Mutating a minibinder against bacterial adenosylmethionine decarboxylase

Target sequence: MGASIQPRTSSAPAAVKAKGFHVILDIAGVPAQVCEDDKGILDLLVRAATEAGTNVINSCRYHFGHNSPPGCTCFVMLDESHISAHSYADLGLLAIDVFTCGDTAESKADVITEIICKWLPDVDIRVSRLPRFVLPPGGA

Starting binder sequence: MSSLSPAEEEAARRIARFYANRLARLGKEYGGSLSASQISRIRVKYHQLRAEGRRRLRSGEMSLAEFEARMEELLEEAERDFRELAAQ

Backbone model:
Amino acid sequence: MGASIQPRTSSAPAAVKAKGFHVILDIAGVPAQVCEDDKGILDLLVRAATEAGTNVINSCRYHFGHNSPPGCTCFVMLDESHISAHSYADLGLLAIDVFTCGDTAESKADVITEIICKWLPDVDIRVSRLPRFVLPPGGA
Amino acid sequence: MSSLSPAEEEAARRIARFYANRLARLGKEYGGSLSASQISRIRVKYHQLRAEGRRRLRSGEMSLAEFEARMEELLEEAERDFRELAAQ
């Protein structure tokens, strides 16, 4: 133990608070008709964002053309955040990412995630939560 | 992808929908005690556990009867989680 200087500094890891928060949803077993419904997917994402208290700035959807695998992509631009979706109708897969910022980033992402999870209760869902820009204590 | 009959698939879908609805109602009962974030964190946990059960049902690791029992068990656990968090 020695004369350890009780490094009062080490108990205050000046770790920079995360600057954003990501939730990744991998959804499987999605009916092909749902995967191709770009309007329905976009409407879900906009509703989820609105219910979570995020501010929707703009949104868009695109149903893939005949030179692409069947599916769609959707994007919701939020004030300092976003939600995106990409579906693979031939595989029944729907990939969604939720990126939020600010002091309430994690809670907004959690609310959005919950709304998406309850939308299709008979699908397989994997949720990965990723704090962004978490820096090591004391230096970064 | 499943060995379940069409009738069994429909029953599994009904069980999963009932679970999601009960989880939603349960969380609303705590809306005066817990923040929306706290409620959502618990609900997301139990949605992932539902998905795990559904995957095991689809793979044959779990029978339909076992799946239904597991969903009921998870709802009881969810209520306990809500109650314990609200008591803090």

All structures and binding effects described here came from computation rather than measurement.

The binder mutations Ser37Tyr + Arg58Lys were predicted to weaken binding greatly. Ser37 had rested against target Ser107, while Arg58 only grazed target Asp122. The variant could not be placed reliably on the target. Tyrosine may have been too bulky, but the two mutations were not tested separately.

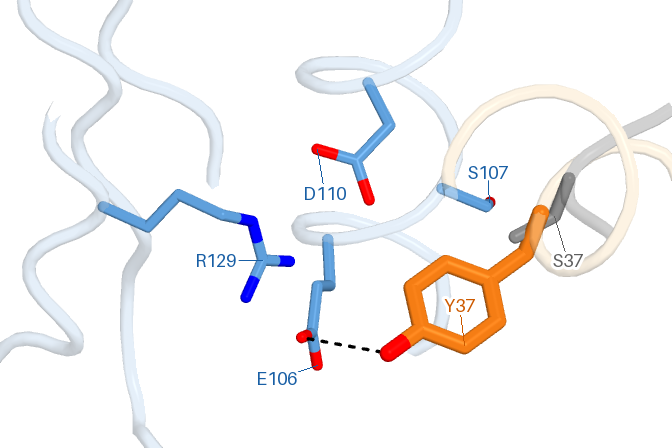
Ser37Tyr near target Glu106, Ser107, Asp110 and Arg129, with the old side chain gray, the new one orange and target residues blue. Throughout, dashed lines are the polar contacts of just the one model drawn; only those that persist from model to model count as bonds in the text.

For predicted binding, Ala16Asp + Arg41Asn was highly detrimental. Ala16, in the binder's first helix, had brushed target Pro121. Arg41, in the second, had formed a salt bridge with target Glu106 and lain against target Asp110 and Arg129. No dependable complex emerged, perhaps because both mutations made the binder more negative opposite a largely acidic surface.

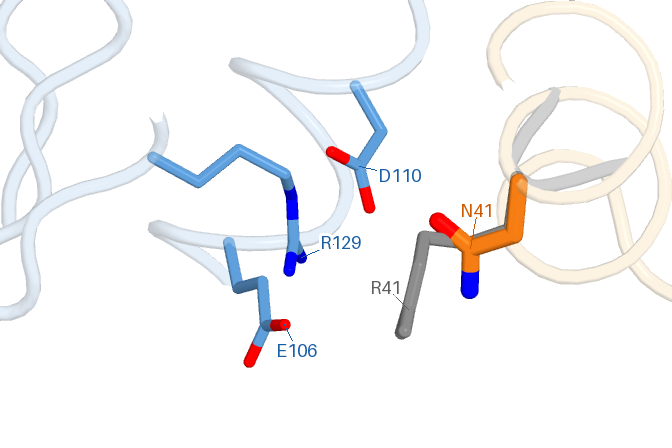
Arg41Asn, overlaid on the parent's pose, near target Glu106, Asp110 and Arg129.

By prediction, Ser37Gly + Ser40Ala made binding much stronger. Gly37 formed a backbone hydrogen bond with target Ser107. Ala40 gave up serine's hydrogen bond to target Glu114 but still fitted against that residue, Asp110 and Val111, and binder Val44 now reached target Val127. Smaller residues may have let the binder and target helices sit closer. The pair entered the parent sequence, the best design so far and the basis for further comparison.

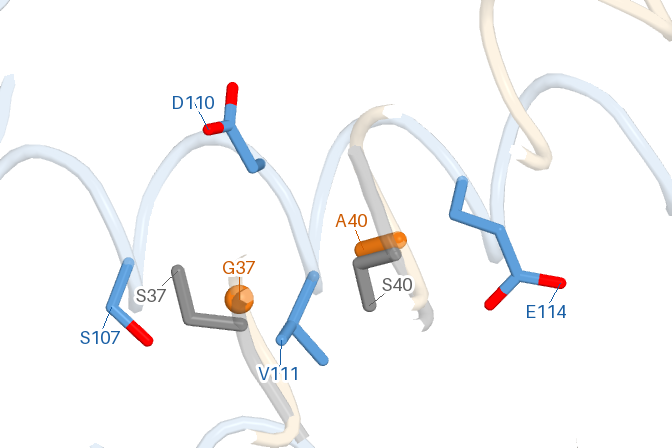
Ser37Gly and Ser40Ala with target Ser107, Asp110, Val111 and Glu114.

The modelled interface after Arg41Tyr + Gln48Ile was far less stable. Tyr41 still touched target Asp110 and Arg129 but lacked the parent's salt bridge to Asp110. Ile48 stayed against target Val127 but could not reproduce glutamine's hydrogen bond to its backbone. Nonpolar contact apparently did not make up for these polar interactions.

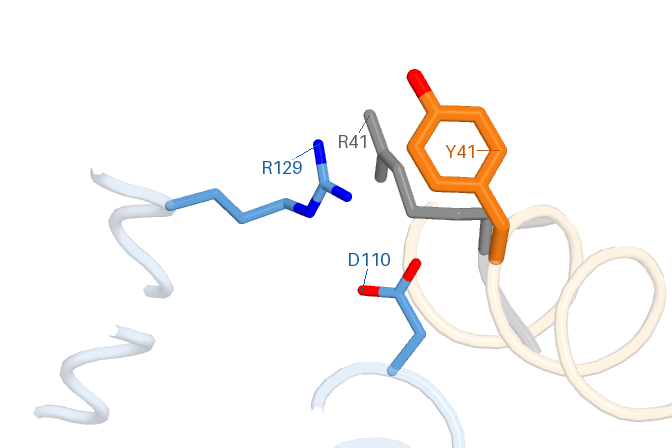
Arg41Tyr beside target Asp110 and Arg129.

His47Glu + Arg54Asn sharply reduced predicted binding. His47 had lain against target Cys117 and Lys118, and Arg54 had paired with target Asp122. The variant's position was uncertain. Either a new negative charge near target Glu114 or the lost contact with Asp122 could have contributed.

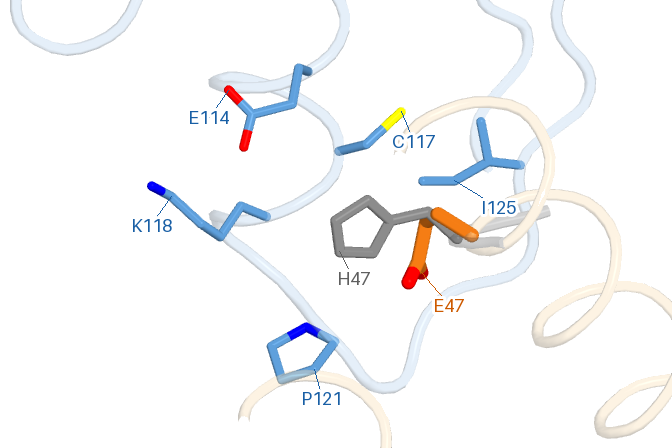
His47Glu near target Glu114, Cys117 and Lys118.

With Arg41Gln, computed binding fell far below that of the parent sequence. Glutamine hydrogen-bonded to target Glu106 and Asp110, but it was neutral and could not form a salt bridge. This single mutation suggested that the acidic patch needed a positive partner, even with target Arg129 nearby, in keeping with the asparagine and tyrosine variants.

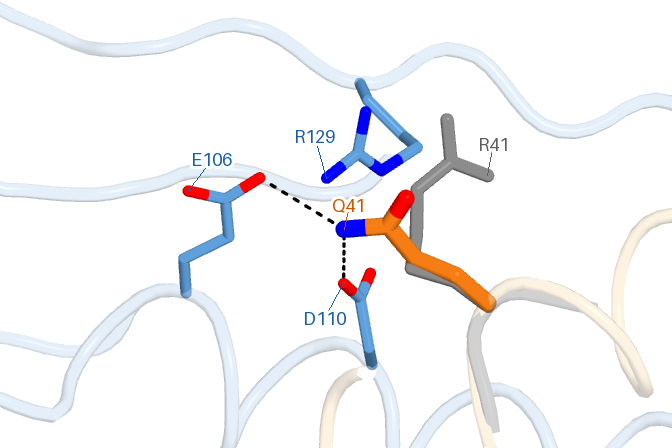
Arg41Gln with target Glu106, Asp110 and Arg129.

Ala20Val + Arg50Gln was expected to weaken binding severely. Arg50 had rested on target Pro121 and hydrogen-bonded to the backbone of target Pro121 and Val123. Neither Gln50 nor Val20 held a lasting contact. Binder Arg54 took over those backbone bonds but abandoned its salt bridge to target Asp122, suggesting that this loop favored an arginine's long reach.

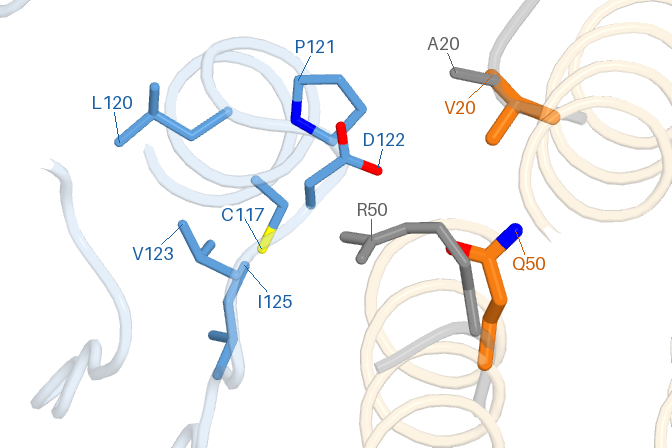
Arg50Gln and Ala20Val near the target loop from Leu120 to Val123.

For binding to the target, Arg13Thr + Arg50Ser was predicted to be very harmful. Arg13 had touched target Asp122, and both replacements were probably too short to reach the loop. The losses extended along the binder helix, where Arg41 no longer paired with target Asp110 and His47 left target Lys118.

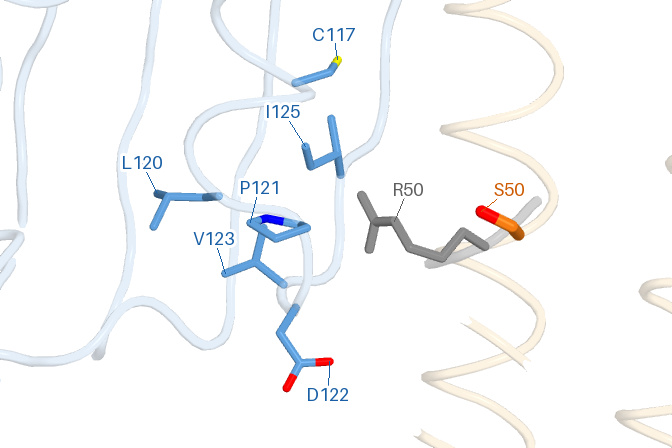
Arg50Ser near target Pro121, Asp122 and Val123.

On the prediction for Ala36Pro, binding was about the same. Both residues made only glancing contact with target Val111, and proline is often tolerated near the start of a helix. The parent sequence kept alanine.

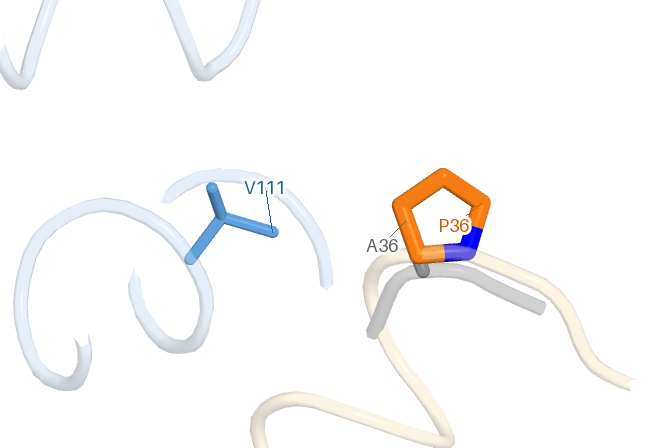
Ala36Pro beside target Val111.

The interface after His47Ser + Arg55Ala was computed to be much less stable. The mutations removed the ring lying against target Cys117 and Lys118 and the salt bridge to target Asp124. No trustworthy binding arrangement was found, and the effects of the two losses could not be separated.

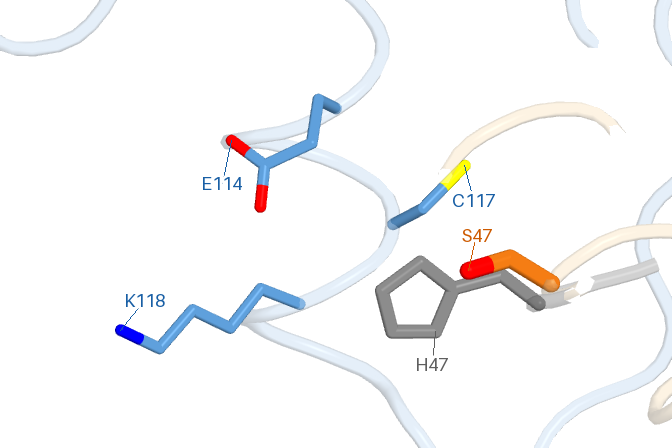
His47Ser near target Glu114, Cys117 and Lys118.

Arg54Tyr enhanced predicted binding. Tyrosine lay against target Asp122 instead of forming a salt bridge, and binder Arg13 took up that pairing. Binder Arg50 also gained hydrogen bonds to the backbone of target Cys117 and Leu120. The ring may have covered the loop while leaving its polar groups to neighboring arginines. Tyr54 joined the parent sequence.

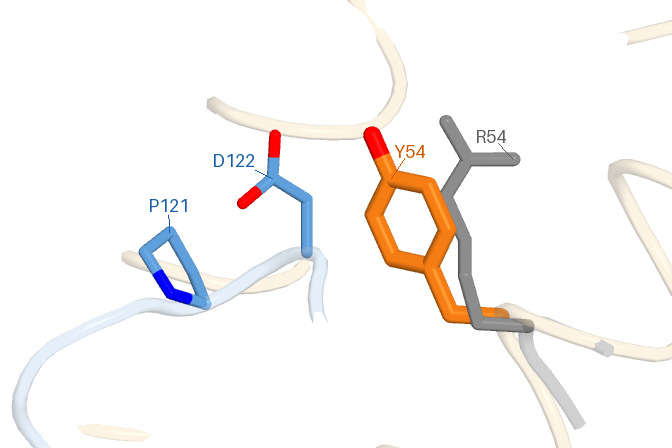
Arg54Tyr with target Pro121 and Asp122.

Relative to the new parent sequence, Arg50Val + Ala51Glu left modelled binding greatly weakened. Valine could not supply arginine's hydrogen bonds to the target backbone, and glutamate put a larger, negative side chain where Ala51 had fitted against target Asp124 and Ile125. Either might explain why the variant found no convincing placement.

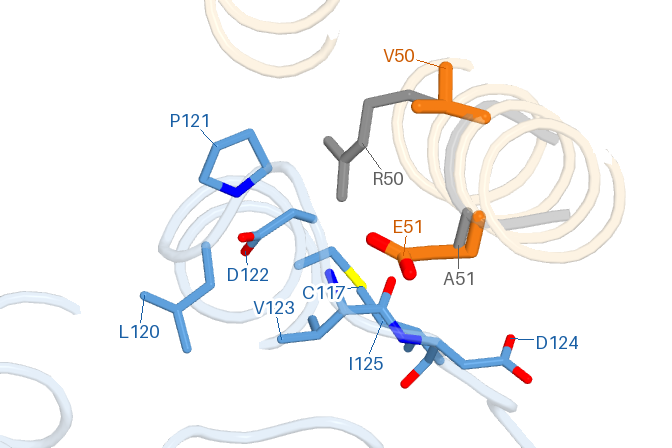
Arg50Val and Ala51Glu, overlaid on the parent's pose, near target Pro121, Asp124 and Ile125.

The predicted effect of Gln48Glu was to weaken binding. Glutamate kept both the contact with target Val127 and the hydrogen bond to its backbone, so the local contacts did not explain the result. Elsewhere, binder Arg13 and Arg41 lost their salt bridges to target Asp122 and Asp110, possibly an indirect effect of the added negative charge.

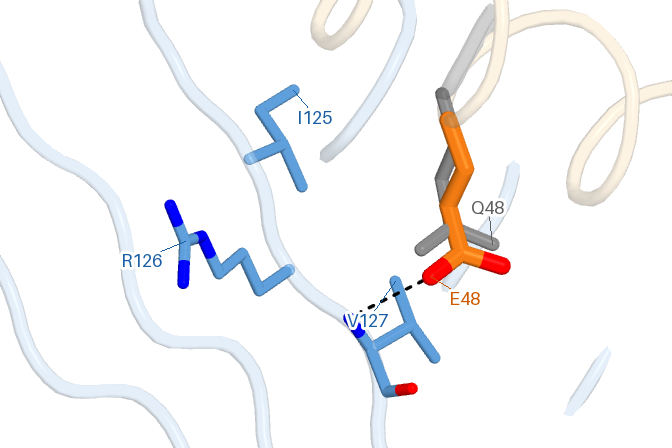
Gln48Glu beside target Ile125, Arg126 and Val127.

For computed binding, Ala51Tyr was strongly detrimental. Alanine had nestled against target Asp124 and Ile125, whereas the tyrosine variant could not be positioned with confidence. Together with the glutamate variant, this implied little spare room between the binder helix and the target strand.

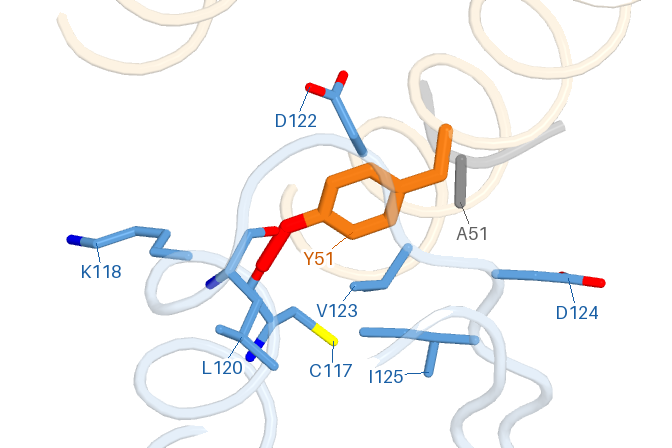
Ala51Tyr near target Asp122, Val123, Asp124 and Ile125.

According to the prediction, Ala20Thr + Val44Ile made binding stronger. Thr20 reached target Lys118, where alanine had made no lasting contact. Ile44 retained valine's contacts with target Thr113, Glu114 and Val127 and added target Asp110, while binder His47 gained a hydrogen bond to Glu114. Each slightly larger side chain may have filled a gap, and both were carried into the parent sequence.

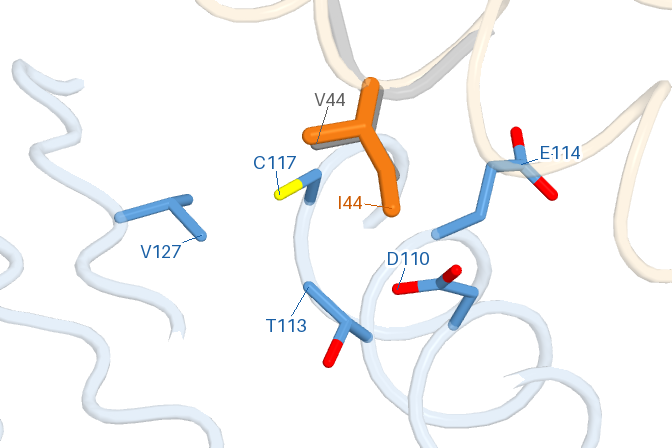
Val44Ile among target Asp110, Thr113, Glu114 and Val127.

The predicted interface after Tyr54Phe + Arg58Gln was less stable. Phenylalanine still lay against target Asp122. Arg58, however, had by now formed a salt bridge with that residue and a hydrogen bond to its backbone, and glutamine kept neither. This was the likelier cause, although a role for the tyrosine hydroxyl could not be excluded.

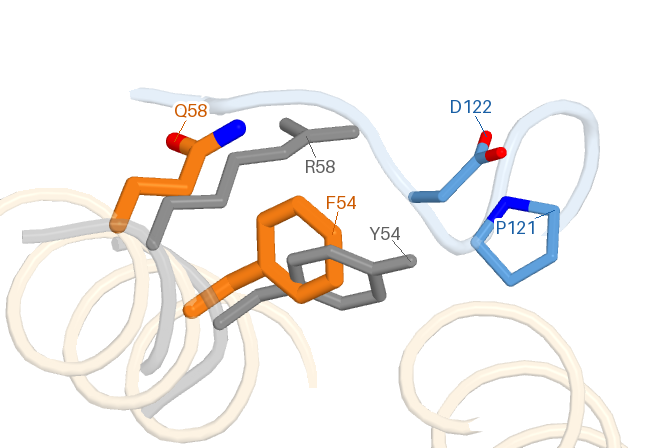
Tyr54Phe and Arg58Gln near target Pro121 and Asp122.

Arg43Tyr + Tyr54His markedly reduced expected binding. The mutations removed the salt bridge from Arg43 to target Glu114 and put a smaller, more polar ring beside target Asp122. The complex could not be modelled reliably, leaving each mutation's share unclear.

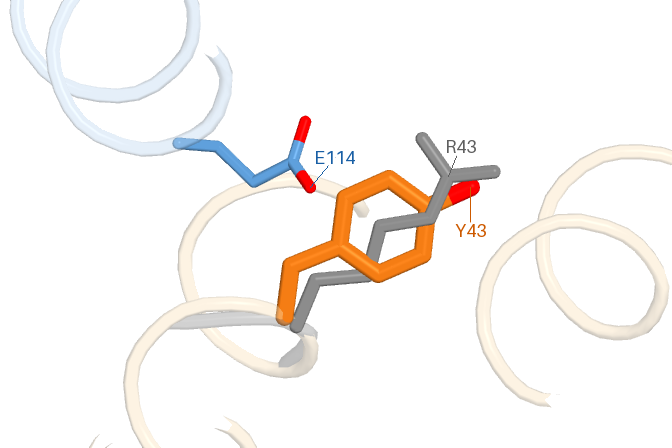
Arg43Tyr, overlaid on the parent's pose, beside target Glu114.

The best design overall carried Ala20Thr + Ser37Gly + Ser40Ala + Val44Ile + Arg54Tyr. Its interface was modelled with confidence, and its predicted binding was far better than that of the starting binder.

Final binder sequence: MSSLSPAEEEAARRIARFYTNRLARLGKEYGGSLSAGQIARIRIKYHQLRAEGYRRLRSGEMSLAEFEARMEELLEEAERDFRELAAQ

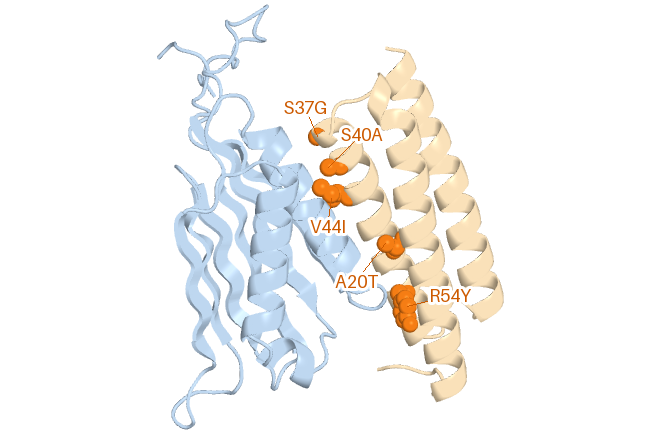
The final complex, with the target pale blue, the binder pale orange and the side chains that differ from the start as orange spheres.

The predictions favored a binder whose second helix fitted closely against the target, with small residues at binder positions 37, 40 and 51 and isoleucine at 44 between the target's helix and strand. His47 against target Cys117 and Lys118, neutral Gln48 at the backbone of target Val127, Tyr54 on target Asp122 and Thr20 on target Lys118 completed the fit.

Around this core, the favored binder met the target's acidic residues with arginines: Arg41 for Glu106 and Asp110, Arg43 for Glu114, Arg13 and Arg58 for Asp122, and Arg55 for Asp124. Binder Arg50 bonded to the target backbone around Pro121. Single mutations supported Arg41, Gln48, Ala51 and Tyr54 most directly, while the other preferences rested on paired changes. The predictions argued against bulk at the close-fitting positions, added negative charge on the binding face, and shorter or neutral replacements for arginines whose contacts no neighbor could take over without cost.